The target was a putative pre-16S rRNA nuclease from Saprospiraceae.

Target sequence: MGRIMGIDFGLKRTGISVTDPEQIIVKGLDTQETSGVLNFIVTYGVQEKLDEIVVGYPFVEGAWGDRRFKEKLDKFVADLKKAFPLIPITLHDERNTSVNAREIMSRSGLKKSQREDKGLLDRTSAILILQEYLGHI

Starting minibinder sequence: MKDEIIKLIEKILEEFKDNEEVILNRPTIEAKLKKLKENDYDDKTLDRLIKVFEELKKELEEEQ

The two are predicted to dock like this:
């Protein structure tokens, strides 16, 4: 069986999570600069078998519309599909994922210094996307 | 063997209880532990499960 990857796309930084090959444990990878993230993912998929990539997707347009963000995200998804034509690229509703990550971290056993780590927050958001998609939470 | 996996999981949950990966996966790990204690599994399944948790433990030890 292969791993499932979760992606929390951002204009500058992108969070990434992966499962083990039995798709039980979700771990966060080091947060990537978005400009290089496609190459990182392609390289990862050469080294580790990927069964699916799940991309967090804000299906609701806000007041700012964020046409630049959505345009970049849609291009990124298209580039993923070109790079991985044989595996599913799935869009998962991630509305308020960053808020949800903060709430979960505040209710968890994490220490204050851990909750204030920006890298942890980015990894947590990518982990939650996968955990929600897989039905773990 | 099933007893070995149970002991491994319980050790991970206790020794790494403050680790973010363990905290964020605890409900899933505890659900697996409960199912292991309550059910029978074939050897192929147990072999795959022990590898998952052995790798998790290795990664957690490398992060410390």
């Amino acid at each position: 069986m292969g791993r499932i990857m979760g992606i929390d796309f951002g204009l500058k930084r992108t969070g990434i999570s992966v499962t083990d090959p039995e798709q039980i444990i979700v771990k966060g990878l080091d947060t990537q600069e978005t400009s290089g993230v496609l190459n990182f993912i392609v390289t990862y998929g050469v080294q580790e078998k990927l069964d699916e990539i799940v991309v967090g997707y804000p299906f609701v347009e806000g007041a700012w519309g964020d046409r630049r963000f959505k345009e970049k995200l849609d291009k990124f998804v298209a580039d993923l599909k070109k790079a991985f034509p044989l595996i599913p690229i799935t869009l998962h509703d991630e509305r308020n994922t960053s808020v949800n990550a903060r709430e979960i971290m505040s209710r968890s056993g994490l220490k204050k210094s851990q909750r204030e780590d920006k890298g942890l927050l980015d990894r947590t958001s990518a982990i939650l996307i996968l955990q929600e998609y897989l039905g773990h939470i | 063997m099933k007893d070995e996996i149970i002991k491994l999981i319980e050790k991970i949950l206790e020794e790494f209880k403050d680790n973010e990966e363990v905290i964020l996966n605890r409900p899933t790990i505890e659900a697996k532990l409960k199912k292991l204690k309550e059910n029978d599994y074939d050897d192929k399944t147990l072999d795959r499960l022990i590898k998952v948790f052995e790798e998790l433990k290795k990664e957690l030890e490398e992060e410390q």

Every statement about binding rests on a prediction, and the structures too were computed rather than measured.

## Round 1: positions 25 and 28

The Asn25→Asp, Thr28→Gln variant was predicted to bind far less strongly than the starting design, which remained the template, the best design so far. In the binder's second helix, Asp25 kept the hydrogen bonds to target Gln131 and the Val26 backbone. Gln28 left target Ile24 and bonded to Gln131, while binder Leu24 lost its backbone bond to that glutamine and binder Ile29 left target Ile25. Either this rearrangement or the added charge may have been costly.

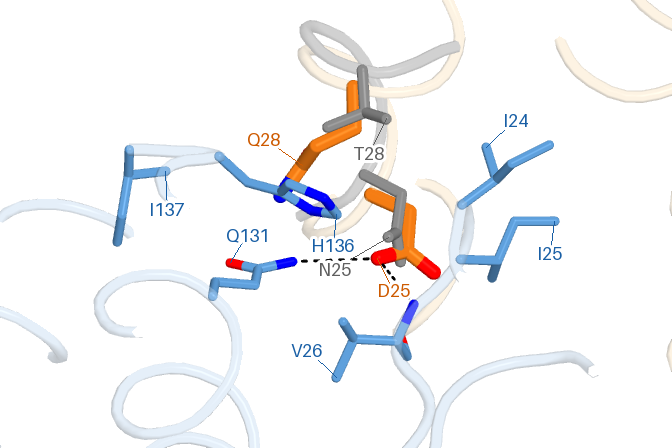
Asn25→Asp and Thr28→Gln, with old side chains in gray, new ones in orange, and target residues including Ile25, Val26 and Gln131 in blue. Dashes in these pictures mark polar contacts in a single prediction; only those that persist from model to model count as bonds in the text.

## Round 2: positions 28 and 48

Thr28→Tyr with Arg48→Tyr greatly destabilized the modelled complex, and both were discarded. Thr28 had rested against target Ile24 and His136, and Arg48, in the third helix, had formed a salt bridge with target Glu22. The variant could not be placed reliably, so crowding by the larger ring and loss of the charge pair were only possible explanations.

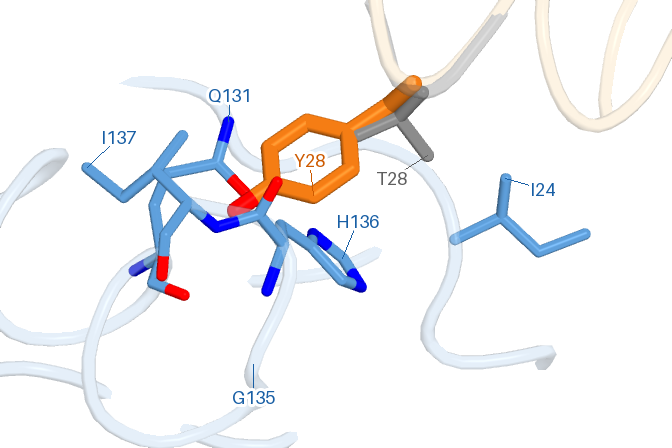
Thr28→Tyr, laid onto the template's pose, with target Ile24, Gln131 and His136.

## Round 3: positions 24 and 25

For Leu24→Met with Asn25→Glu, the computed effect on binding was strongly unfavorable, and the template stood. Leu24 had lain against target Thr124 and Ile127, beside the hydrogen bonds of binder Asn25. No dependable pose emerged, although a longer, charged glutamate might plausibly fit poorly where a short amide had reached the target backbone.

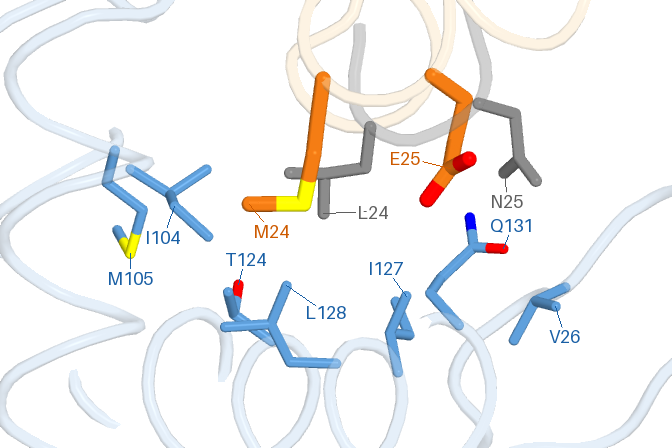
Leu24→Met and Asn25→Glu, laid onto the template's pose, with target Val26, Thr124, Ile127 and Gln131.

## Round 4: positions 25 and 29

Following Asn25→Tyr and Ile29→Leu, the complex was predicted to be much less stable, and neither mutation was kept. Both original residues had touched target Ile25. The variant's placement was uncertain, but a tyrosine ring would be unlikely to reproduce the hydrogen-bond geometry of asparagine.

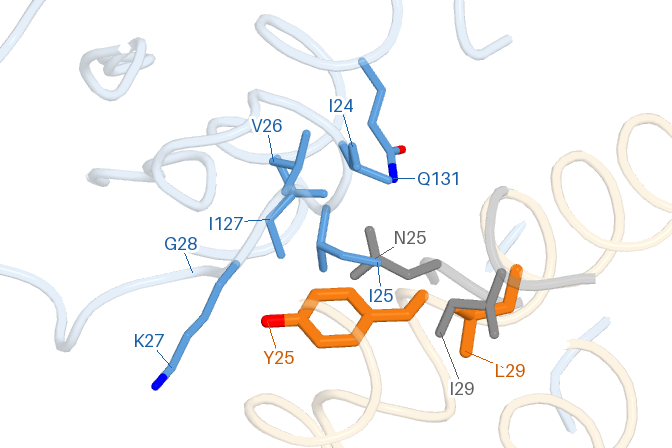
Asn25→Tyr and Ile29→Leu with target Ile25, Val26 and Gln131.

## Round 5: positions 25 and 52

The Asn25→Leu, Val52→Ala variant was expected to bind less strongly and was set aside. Lacking a polar side chain, Leu25 lost the hydrogen bonds to target Val26 and Gln131 and only grazed them. In the third helix, Ala52 met target Ile24 and Ile25 in place of Asp20 and Glu22. New hydrogen bonds from binder Glu20 and Glu21, to target Gln114 and the Gly28 backbone respectively, apparently did not compensate.

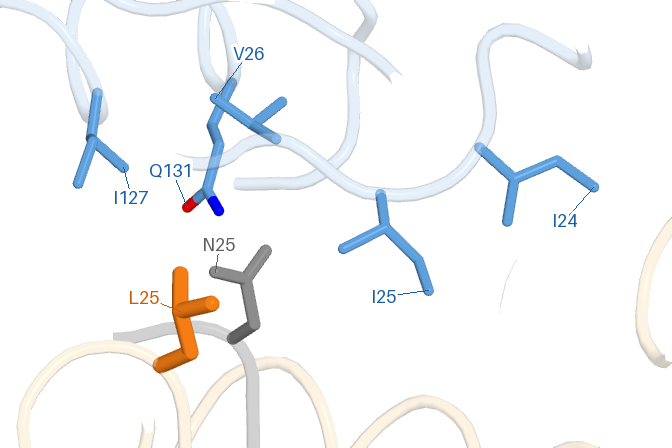
Asn25→Leu with target Val26, Ile127 and Gln131.

## Round 6: positions 28 and 56

Thr28→Ile with Leu56→Arg destabilized the predicted complex, leaving the template unchanged. Ile28 held target His136 but lost Ile24. In the third helix, Arg56 still lay on target Ile25, as leucine had, but brought a positive charge close to target Lys27. Repulsion was a plausible cause, though the pairing did not isolate it.

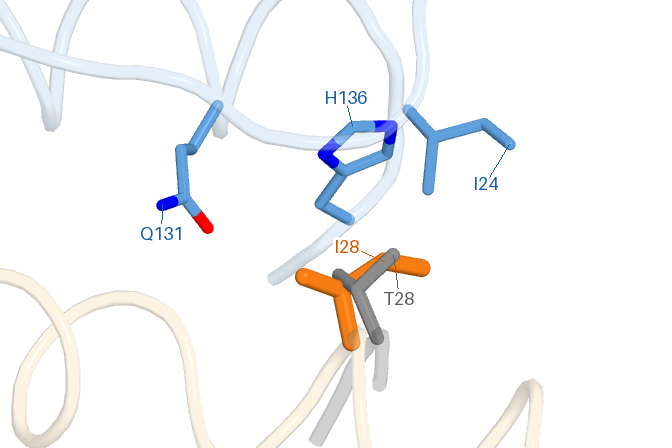
Thr28→Ile with target Ile24, Gln131 and His136.

## Round 7: positions 24 and 25

Leu24→Phe with Asn25→Lys had a strongly unfavorable predicted effect on binding and was not adopted. There was no trustworthy pose from which to read new contacts. Every variant replacing binder Asn25 had fared poorly, suggesting that its fit against target Val26 and Gln131 was hard to reproduce; the phenylalanine could not be judged separately.

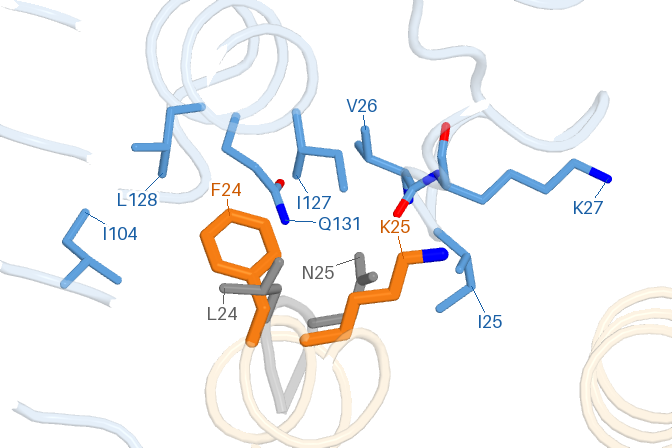
Leu24→Phe and Asn25→Lys, laid onto the template's pose, with target Val26, Ile104, Ile127 and Gln131.

## Round 8: positions 29 and 59

After Ile29→Arg and Glu59→Asp, the modelled complex was far less stable, and both were dropped. Arg29 merely brushed target Ile25, against which isoleucine had packed. In the third helix, Asp59, a methylene shorter than glutamate, lost the salt bridge to target Lys27. The loss of nonpolar packing and of charge pairing may each have contributed.

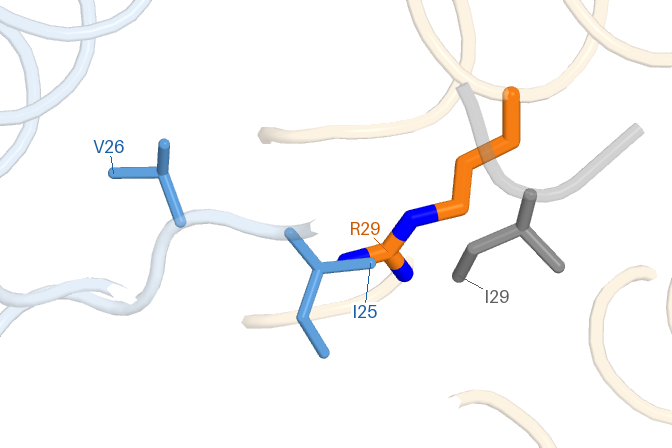
Ile29→Arg with target Ile25 and Val26.

## Round 9: positions 23 and 24

The Ile23→Val, Leu24→Phe variant was predicted to bind about as strongly as the template and did not replace it. The smaller Val23 stayed on the target loop at Ser108 and Leu110 but lost Gly109. Phe24 kept target Thr124 and reached Ile104 and Met105 while leaving Ile127. Gains and losses may have cancelled, or each may have been minor.

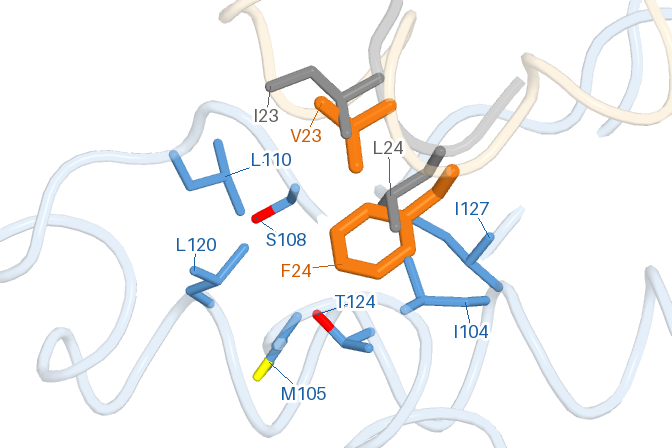
Ile23→Val and Leu24→Phe with target Ile104, Met105, Ser108, Leu110 and Thr124.

## Round 10: positions 21 and 59

Glu21→Lys with Glu59→Tyr destabilized the computed complex, and neither was retained. Both glutamates had contacted target Lys27, Glu59 through a salt bridge, whereas neither replacement made a lasting contact with the target. Leaving that lysine without a partner was a likely cause.

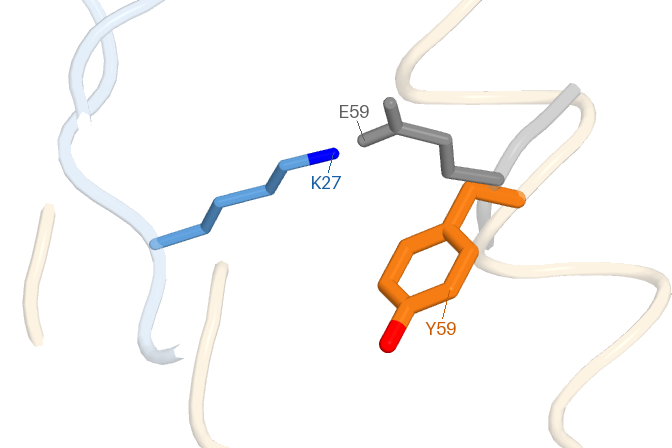
Glu59→Tyr with target Lys27.

## Round 11: positions 32 and 49

For Lys32→Val with Leu49→Met, the predicted effect on binding was unfavorable, so the template stood. Lys32, in the second helix, had lain against target Ile24, which the shorter valine scarcely reached. Met49 lost the marginal contact that leucine had made with the same residue. The long aliphatic stem of lysine may have supplied useful packing.

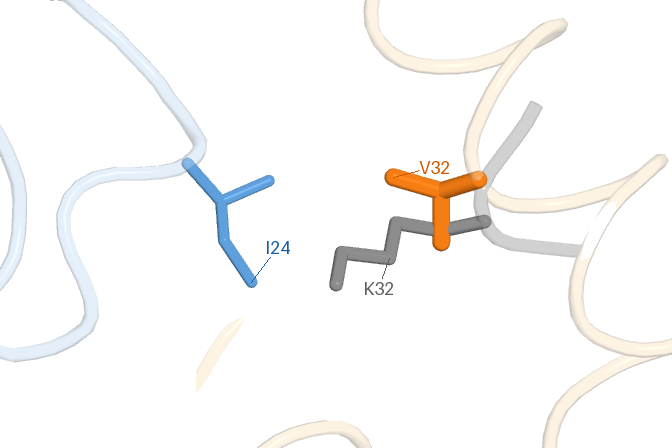
Lys32→Val with target Ile24.

## Round 12: positions 21 and 52

Following Glu21→Trp and Val52→Arg, the complex was computed to be much less stable, and the pair was rejected. Glu21 had touched target Lys27, and Val52 target Asp20 and Glu22. Those acids might seem to invite an arginine, but either large replacement could have been difficult to accommodate. Without a reliable pose, this remained conjecture.

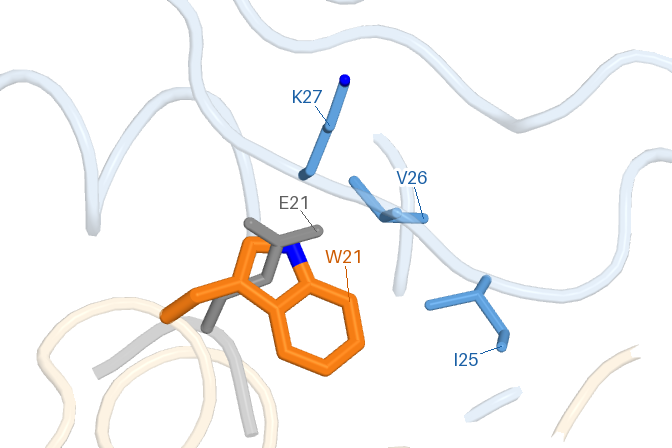
Glu21→Trp with target Ile25, Val26 and Lys27.

## Round 13: positions 31 and 41

The Ala31→Lys, Tyr41→Ala variant was predicted to bind more strongly and became the template. Neither position 31, in the second helix, nor position 41, in a loop, touched the target consistently before or after. Elsewhere, binder Ile23 lost contact with target Gly109. The contacts did not explain the improvement.

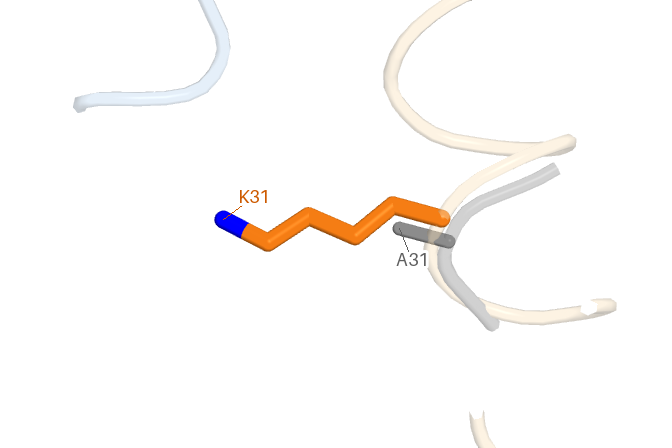
Ala31→Lys, with no target residue close enough to be drawn.

## Round 14: positions 23 and 29

Ile23→Lys with Ile29→Arg greatly destabilized the modelled complex relative to the new template, and both were discarded. Ile23 had covered target Ser108 and Leu110, and Ile29 target Ile25. The variant had no well-defined placement, but the result agreed with round 8 in suggesting that arginine suited the nonpolar contact at position 29 poorly.

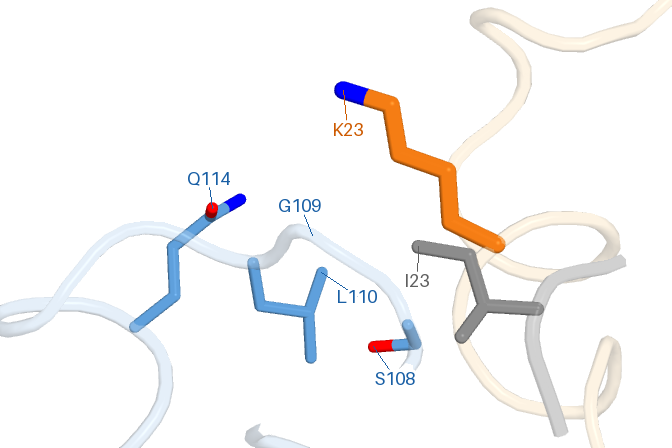
Ile23→Lys with target Ser108, Gly109, Leu110 and Gln114.

## Round 15: positions 23 and 59

Ile23→Glu with Glu59→Arg had essentially no effect on predicted binding and was not carried forward. Glu23 preserved the contacts with target Ser108 and Leu110 and added a hydrogen bond to the Gly109 backbone. Arg59 replaced the salt bridge to target Lys27 with a nearby like charge. The new bond may have offset that loss, or the bridge may have mattered less than earlier rounds implied.

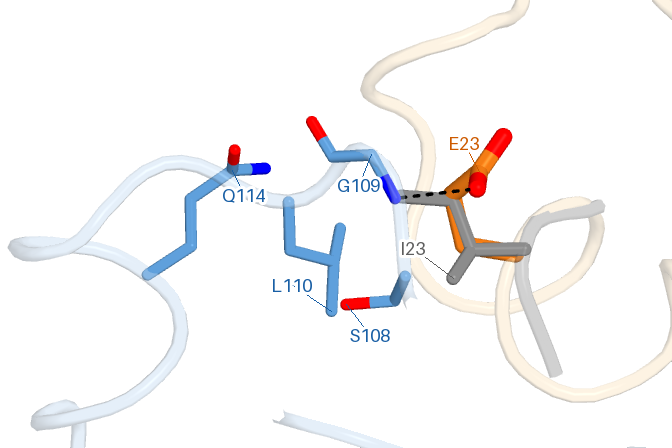
Ile23→Glu with target Ser108, Gly109, Leu110 and Gln114.

## Round 16: positions 21 and 24

After Glu21→Ile and Leu24→Phe, the predicted complex was more stable, and this variant became the template. Ile21 stayed against target Lys27, although it no longer touched Ile25. Phe24 kept leucine's contacts with target Thr124 and Ile127 and its backbone bond to Gln131, and also reached Ile104. Unlike in round 9, the ring extended its nonpolar packing without giving up target Ile127. This may have helped, although Ile21 could equally have contributed.

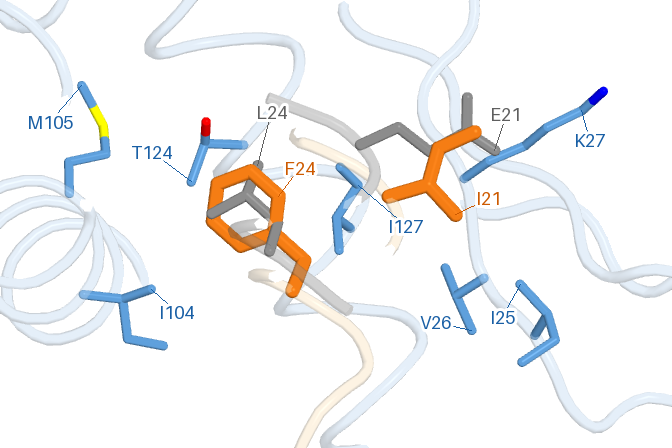
Glu21→Ile and Leu24→Phe with target Lys27, Ile104, Thr124 and Ile127.

## Round 17: positions 28 and 46

Thr28→Ile with Leu46→Gln stabilized the modelled complex, and both were kept. Ile28 rested on target His136 as threonine had, and position 46, in the third helix, still had no steady target contact. The gains lay elsewhere: binder Pro27 met target Ile137, Arg48 bonded to the backbone of target Glu22, and Lys51 formed a salt bridge with that glutamate. A small adjustment of the helices might account for this. Since Ile28 had also appeared in round 6, Arg56 became the likelier cause of that setback, though the templates differed.

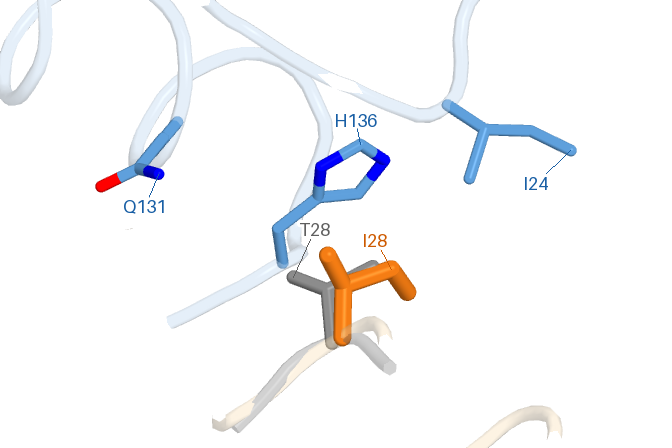
Thr28→Ile with target Ile24, Gln131 and His136.

## The resulting design

The round 17 variant was the best overall, with far better predicted binding than the starting design and a confidently modelled interface. It carried Glu21→Ile, Leu24→Phe, Thr28→Ile, Ala31→Lys, Tyr41→Ala and Leu46→Gln.

Final sequence: MKDEIIKLIEKILEEFKDNEIVIFNRPIIEKKLKKLKENDADDKTQDRLIKVFEELKKELEEEQ

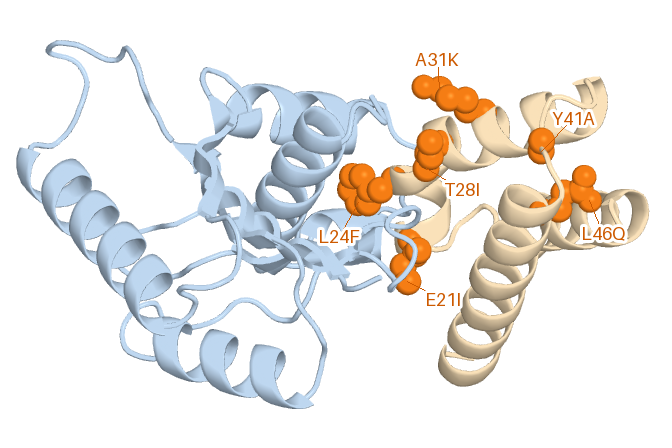
The whole final complex, with the target in pale blue, the binder in pale orange and side chains that differ from the start as orange spheres.

## What the target wanted from a binder

The predictions favored an interface carried by the binder's second and third helices, although paired mutations made each single-site preference an inference. At its center were a short, neutral amide, Asn25, bonding to target Gln131 and the Val26 backbone, and a large nonpolar residue at position 24, where phenylalanine finally contacted target Ile104, Leu120, Thr124 and Ile127.

Around these, the favored design had aliphatic residues at positions 29 and 56 against target Ile25, at 21 against target Lys27 and at 28 against target His136. A long side chain at 32 and a compact valine at 52 met target Ile24. Complementary charges paired binder Arg48 and Lys51 with target Glu22, binder Glu20 with target Arg123, and binder Glu59 with target Lys27, though this last pair was not indispensable. Binder position 23 appeared to tolerate valine or glutamate.

On the binder, the predictions argued most consistently against replacing Asn25, even with aspartate, and against arginine at position 29. More tentatively, they disfavored arginine at 52 or 56, tyrosines at 28 and 48, shortening Lys32, and leaving target Lys27 without any contact.